# Shaping a minibinder for Cas2

Target, CRISPR-associated endoribonuclease Cas2 1 from Francisella tularensis subsp. novicida: MQLRKEYLIAYDIEDNKTRTIIYKQLLAYGLKAVQKSVFWGYVSIAELNAIKRLFDSSLTISDKVFITRVNMHEQKLDYSFGYDDKTFKDWDEYGHI

Starting minibinder, 77 residues: GLEEQLKTLKEFVKKLVKDEDSAFLARKVYLSMLSVAKEEGLSDEEYKRYRKQGIDFIKKIAKEQVGFSEEQLELLN

The two are predicted to dock like this:
């Protein structure tokens, strides 16, 4: 509906139950788990704000979260192992130019 | 702002870098953040400085935590 922008979300959550809830919710927003506790994808500002509220209500002071705008689809790797160019490019719900 | 985001990312780099794949992912994330910052007005001079700082940090972590060879460290540049 609204313009989606590309984000990366990384977290370090101590409680197993909380971590499972966050994992499932981020998948429900259409984000892709690209590494343990690292999600990537496209979300609108409304969706991002909902994700921030989810973290605010779920995390304790010992937990950490990092959310940032990225343009991973435009970065070319000189070298990689275990990742191919498709990890960040060939998702049909991704924003195209 | 950007300084705070980069400081936070450096903390996560220490936790995320456990093998060769995660080291290159950290590099890609860092450079992607700088690319967005450049689109938003970061100067060429600031970009070069932040790039060097971040790549040097990632190389340090990759060497200390994963044991990257000099050849692998060159690939991070």
């Amino acid at each position: 509906m609204q313009l989606r922008k590309e984000y990366l979300i990384a977290y370090d959550i101590e409680d197993n139950k909380t971590r499972t809830i966050i994992y499932k919710q981020l998948l429900a927003y259409g984000l892709k788990a690209v590494q343990k506790s690292v999600f990537w994808g496209y979300v609108s500002i409304a969706e991002l704000n909902a994700i921030k509220r989810l973290f605010d209500s779920s995390l304790t002071i010992s937990d950490k979260v990092f959310i940032t705008r990225v343009n991973m689809h435009e970065q070319k790797l000189d070298y990689s192992f275990g990742y191919d160019d498709k990890t960040f490019k060939d998702w049909d719900e991704y924003g195209h130019i | 702002g950007l300084e705070e985001q980069l400081k936070t990312l450096k903390e996560f780099v220490k936790k995320l870098v456990k093998d060769e794949d995660s080291a290159f992912l950290a590099r890609k994330v860092y450079l992607s953040m700088l690319s967005v910052a450049k689109e938003e007005g970061l100067s060429d001079e600031e970009y070069k400085r932040y790039r060097k700082q971040g790549i040097d940090f990632i190389k340090k972590i990759a060497k200390e935590q994963v044991g990257f060879s000099e050849e692998q460290l060159e690939l991070l540049n």

The site combines target strands, carrying Ala10 to Asp12 and Lys64 to Arg69, with a loop containing Val70, Asn71 and Met72. The binder's first helix lies over the strands around target Phe66. Its second helix runs from target Tyr79, Phe81 and Tyr83 past the loop to Arg69.

All structures and outcomes here are computed, and none has been confirmed by experiment. Each trial alters the running best, initially the starting design, and is compared with it. Changes are always to the binder.

## The second helix and the target loop

Trial 1. Is there a binding penalty for changing Glu20 to Ala and Ser35 to Glu? Both sit in the second helix, where Glu20 rests against target Tyr79 and hydrogen bonds to it, while Ser35 hydrogen bonds to target Asn71.

Prediction: No notable penalty is expected, and no bonus either, so the starting design stays. Ala20 settles against target Phe81, Glu35 only grazes target Gln75, and binder Arg27 loses its salt bridge to target Asp78. The lost polar contacts appear dispensable or replaceable.

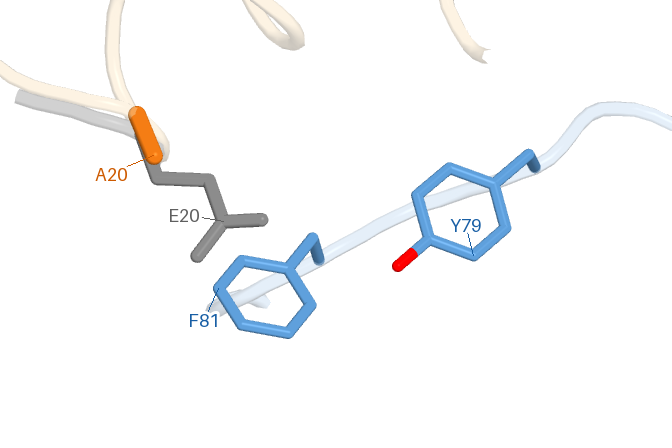
Glu20 to Ala beside target Tyr79 and Phe81, with the old side chain gray, the new one orange and target residues blue. Only one of the repeated predictions is pictured each time, with dashes for its possible hydrogen bonds; only those that persist from model to model count as bonds in the text.

Trial 2. Does changing Lys28 to Thr and Ser32 to Val help or harm binding? Midway along the second helix, Lys28 hydrogen bonds to the backbone of target Met72 and Gln75 and also touches Leu77 and Phe88. Ser32 lies against target Val70 and Met72 and bonds to the backbone of Asn71 and Met72.

Prediction: It greatly harms modelled binding, and both changes are dropped. The binder can no longer be placed reliably. Threonine probably lacks lysine's reach, and branched valine may crowd the loop, but either change could be responsible.

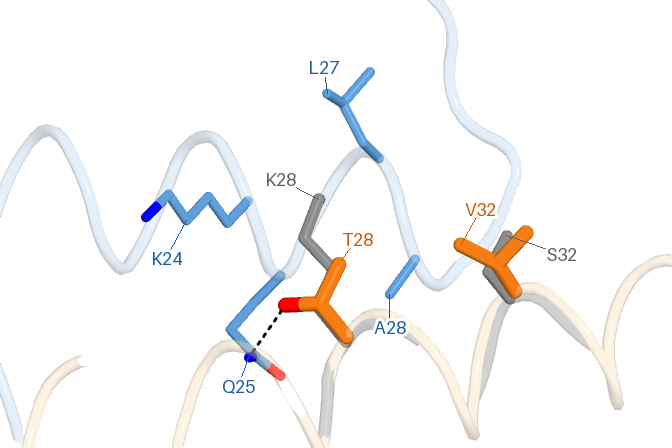
Lys28 to Thr and Ser32 to Val, with the earlier binder overlaid and target Lys24, Gln25, Leu27 and Ala28 drawn.

## The periphery

Trial 3. Would changing Lys7 to Glu and Asn77 to Gln improve on the running best? Lys7, in the first helix, has no lasting contact with the target, and Asn77, at the binder's end, just brushes target Asp78.

Prediction: Yes, a large improvement is computed, and this variant becomes the running best. Glu7 and Gln77 are as detached as their predecessors, while binder Ser32 trades a hydrogen bond to target Asn71 for packing against it. These contacts do not explain the gain.

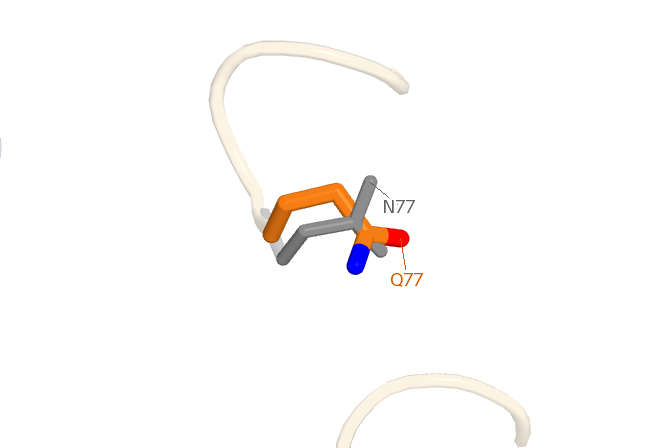
Asn77 to Gln, with no target residue near enough to draw.

## The target strands and their surroundings

Trial 4. Does the binder hold the target better with Leu16 to Phe and Arg27 to Asn? Leu16, in the first helix, lightly touches target Ala10, Gln35, Lys36 and Val38. Arg27, in the second, forms a salt bridge with target Asp78.

Prediction: No, it is expected to bind worse, and neither change is kept. Phe16 only skims target Tyr11 and Asp12, and Asn27 finds no regular partner. Binder Lys28 also stops packing against target Met72. Trial 1 loses the same salt bridge at no net cost, so a poor fit of the rigid ring is a plausible, though unisolated, cause.

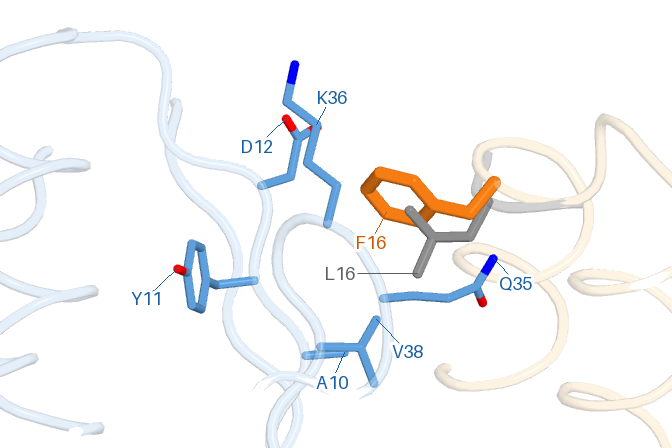
Leu16 to Phe among target Ala10, Tyr11, Asp12, Gln35, Lys36 and Val38.

Trial 5. What does changing Leu9 to Phe and Leu16 to Lys do to binding? In the first helix, Leu9 leans on target Phe66, while Leu16 makes only glancing contacts around target Val38.

Prediction: It strengthens computed binding, and both changes join the running best. Phe9 keeps the contact with target Phe66, and binder Gln5 gains a hydrogen bond to target Thr68. Lys16 lies along target Val38 and hydrogen bonds to the backbone of Tyr11. Its flexible chain and polar tip may suit a spot offering both nonpolar surface and exposed backbone, though the new pairing of aromatic rings could contribute too.

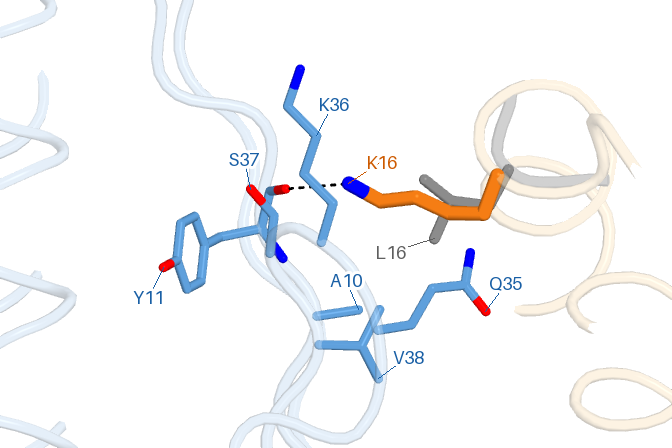
Leu16 to Lys with target Ala10, Tyr11 and Gln35 through Val38.

Trial 6. Is there any cost to changing Phe9 to Ile and Leu31 to Met? Phe9 sits against target Phe66, and Leu31, in the second helix, scarcely reaches target Asp78.

Prediction: Yes, a large predicted penalty, so the running best stands. Ile9 still meets target Phe66, and Met31 grazes target Gln75. Hydrogen bonds from binder Gln5 to target Thr68 and from binder Glu39 to target Asn71 disappear. Isoleucine may cover the target's ring less well than phenylalanine, although the methionine's share is unknown.

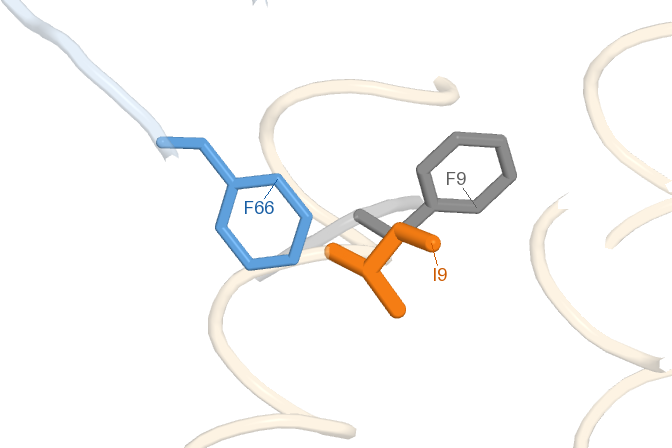
Phe9 to Ile next to target Phe66.

## The ends of the second helix

Trial 7. Does Glu20 to Met help or harm? In the running best, Glu20 makes only faint contact with target Phe81.

Prediction: It slightly harms expected binding and is set aside. Met20 has no consistent target contact. Binder Leu25 loses target Tyr83 and binder Gln5 loses its bond to target Thr68, while binder Ser35 gains one to target Gln75. The nonpolar side chain seems to find nothing to bury itself against.

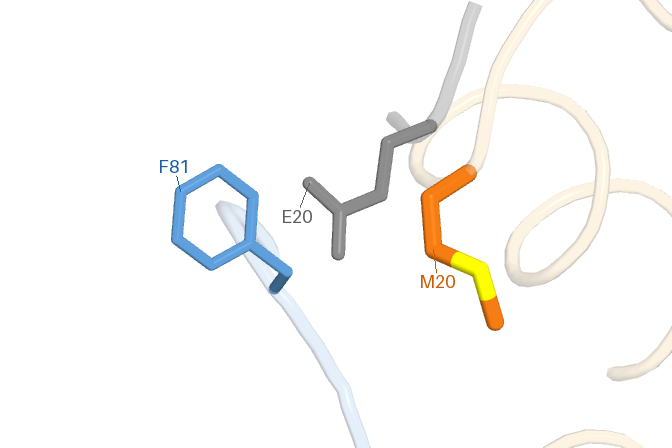
Glu20 to Met near target Phe81.

Trial 8. Would a variant with Leu25 to Ile and Val36 to Arg be a step up? Leu25 nestles against target Gln35 and Tyr83, and Val36 against target Arg69, Val70 and Asn71.

Prediction: No, it is a large computed setback and is discarded. No dependable bound arrangement emerges. Arginine may bring too much bulk and positive charge beside target Arg69, and isoleucine's branching may distort the fit, but the two effects are not separated.

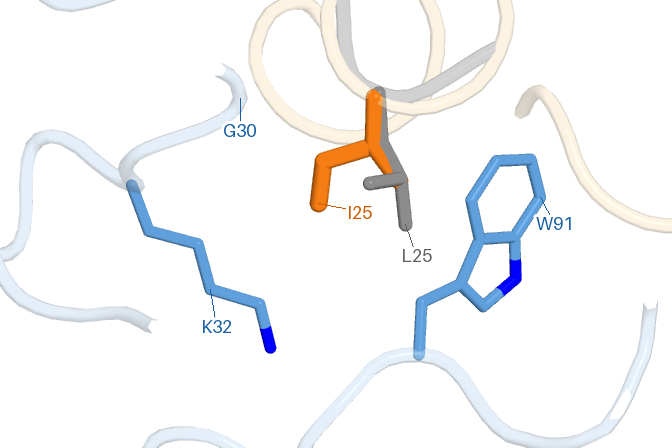
Leu25 to Ile, with the earlier binder overlaid and target Gly30, Lys32 and Trp91 drawn.

## The aromatic contacts

Trial 9. Does binding go up with Phe12 to Tyr and Phe24 to Trp? Phe12, in the first helix, sits among target Ala10, Tyr11, Lys64, Val65 and Phe66. Phe24, in the second, meets target Tyr79, Phe81 and Tyr83.

Prediction: No, modelled binding is far worse, and the running best is unchanged. The binder's position becomes uncertain. Both changes enlarge a side chain and add a polar group, which snug nonpolar contacts may not accommodate.

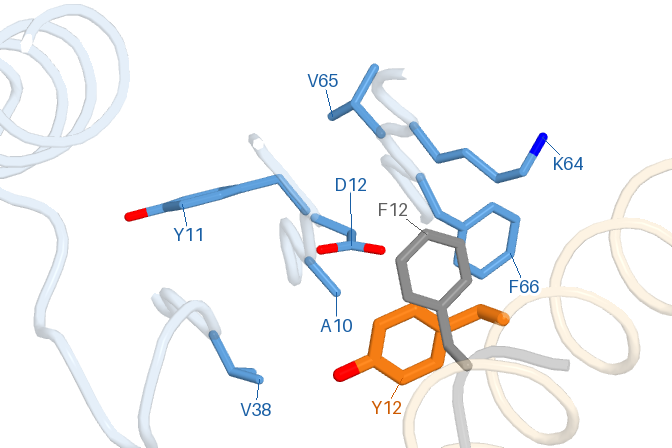
Phe12 to Tyr amid target Ala10 through Asp12, Val38 and Lys64 through Phe66.

Trial 10. What happens to binding with Gln5 to Asn and Phe12 to Ile? Gln5, early in the first helix, touches target Phe66 and hydrogen bonds to Thr68. Phe12 spans the strands bearing target Ala10 and Phe66.

Prediction: Nothing notable; computed binding holds steady, and the changes are not adopted. The shorter Asn5 loses the hydrogen bond, while Ile12 retains target Ala10, Tyr11, Lys64 and Phe66. A ring at position 12 thus seems optional if the patch stays covered, though a new salt bridge from binder Glu11 to target Lys64 may compensate.

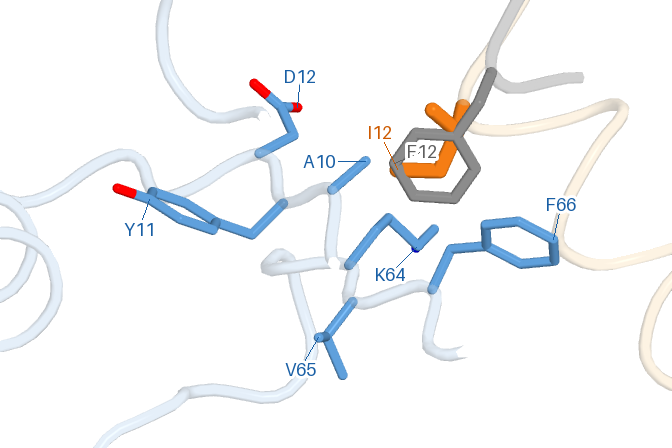
Phe12 to Ile with target Ala10 through Asp12 and Lys64 through Phe66.

## The serines of the second helix

Trial 11. Does Ser22 to Leu carry a binding penalty? Ser22 is only just in contact with target Gln35.

Prediction: Yes, a penalty is predicted, so serine stays. Leu22 presses against target Gln35, but hydrogen bonds are lost from binder Lys28 to the target Met72 backbone and from binder Glu39 to target Asn71. The added bulk may nudge the helix out of line with the loop.

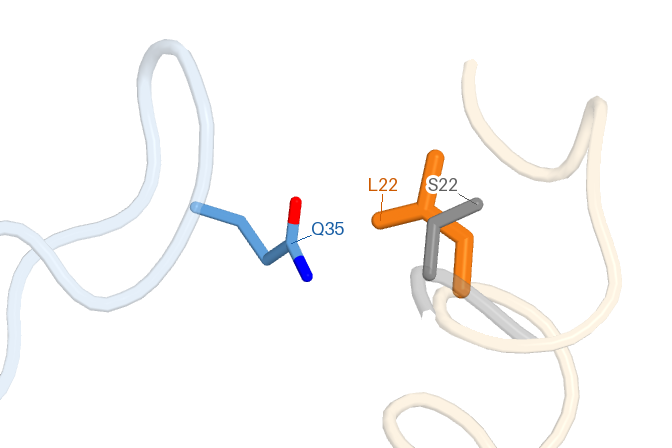
Ser22 to Leu beside target Gln35.

Trial 12. Is Ser32 to Gly a help or a harm? Ser32 touches target Val70 and Met72 and hydrogen bonds to the backbone of Asn71 and Met72.

Prediction: It helps modelled binding and enters the running best. Gly32 makes a backbone-to-backbone hydrogen bond with target Asn71, and binder Ser35 now rests against that residue. Glycine usually costs helix stability, but here removing the side chain probably lets the backbones approach closely. That also fits the result with valine in trial 2.

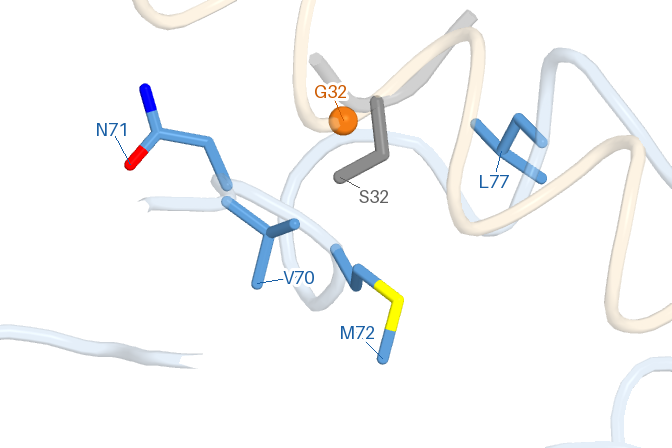
Ser32 to Gly with target Val70, Asn71, Met72 and Leu77.

## The strand face and the turn between the helices

Trial 13. Would the running best gain from Lys16 to His and Met33 to Thr? Lys16 has hydrogen bonds to target Tyr11 and Gln35 and lies against Val38. Met33, in the second helix, covers target Phe66 and Thr68.

Prediction: No, a large setback is expected, and neither change is retained. The model settles on no trustworthy placement. Both replacements are shorter and less flexible, so either may fall short of the strands.

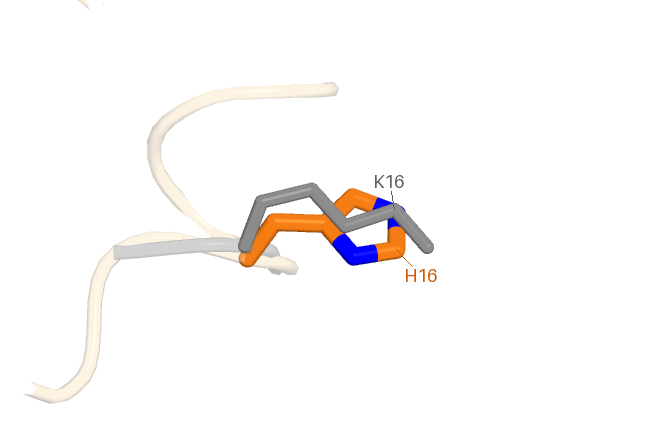
Lys16 to His, with the earlier binder overlaid and no target residue drawn.

Trial 14. Do Asp19 to Ser and Asp21 to Lys make the binder bind better? Asp19, in the connecting loop, has no stable target contact, and Asp21, early in the second helix, brushes target Trp91.

Prediction: No, computed binding stays about the same, and the running best remains. Lys21 reaches target Tyr83 and binder Glu20 bonds to target Tyr79, while binder Lys16 loses target Val38. This edge appears tolerant of a shift in charge.

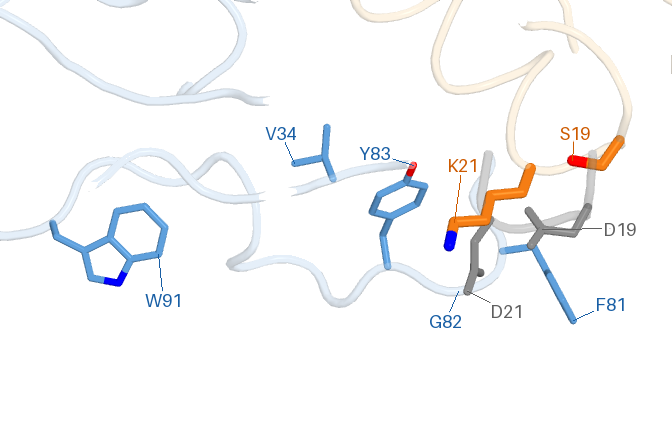
Asp21 to Lys and Asp19 to Ser with target Val34, Phe81, Gly82, Tyr83 and Trp91.

Trial 15. How do Phe9 to Ala and Phe12 to Leu affect binding? Both rings contact target Phe66, and Phe12 also reaches target Ala10, Tyr11, Lys64 and Val65.

Prediction: They weaken predicted binding and are left out. Ala9 and Leu12 each pack against target Phe66 alone. Reduced coverage of the strands is the likely cause, since isoleucine at position 12 keeps broader contact in trial 10, but neither change is isolated.

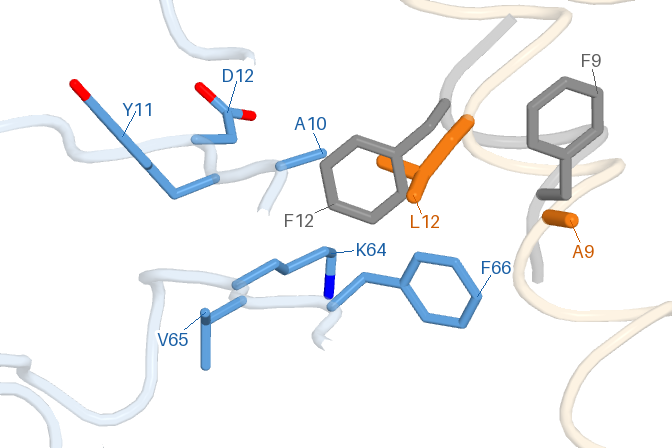
Phe12 to Leu and Phe9 to Ala with target Ala10 through Asp12 and Lys64 through Phe66.

## The whole interface

The overall best design comes from trial 12: GLEEQLETFKEFVKKKVKDEDSAFLARKVYLGMLSVAKEEGLSDEEYKRYRKQGIDFIKKIAKEQVGFSEEQLELLQ

It carries Lys7 to Glu, Leu9 to Phe, Leu16 to Lys, Ser32 to Gly and Asn77 to Gln. It is predicted to bind far better than the start, and its interface is modelled with confidence.

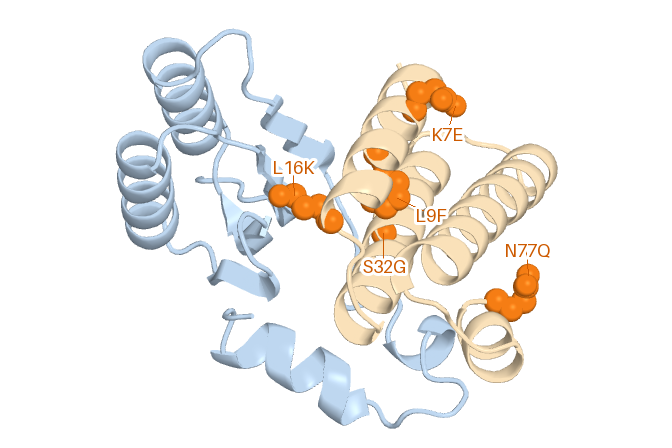
The final complex, with the target pale blue, the binder pale orange and side chains that differ from the start as orange spheres.

On the binder's first helix, the predictions favor broad nonpolar cover around target Phe66, supplied by Phe9 and Phe12. They also favor a long, flexible hydrogen bond donor, Lys16, reaching the target Tyr11 backbone.

On the second helix, the clearest preference is for Gly32 against target Asn71. The best design also keeps Lys28 bonded to the target loop, Glu40 paired with target Arg69, and a nonpolar face of Phe24, Leu25, Val29, Met33 and Val36. Away from the core, Glu7 and Gln77 are favored as a pair for no evident reason.

The predictions offer no gain from the changes tried at binder positions 19 to 21, and they disfavor added bulk at 22. More tentatively, because the changes come in pairs, they argue against shrinking 9, 28 or 33, rings at 16, larger polar rings at 12 and 24, branching next to the backbone at 25 or 32, and a bulky positive side chain at 36.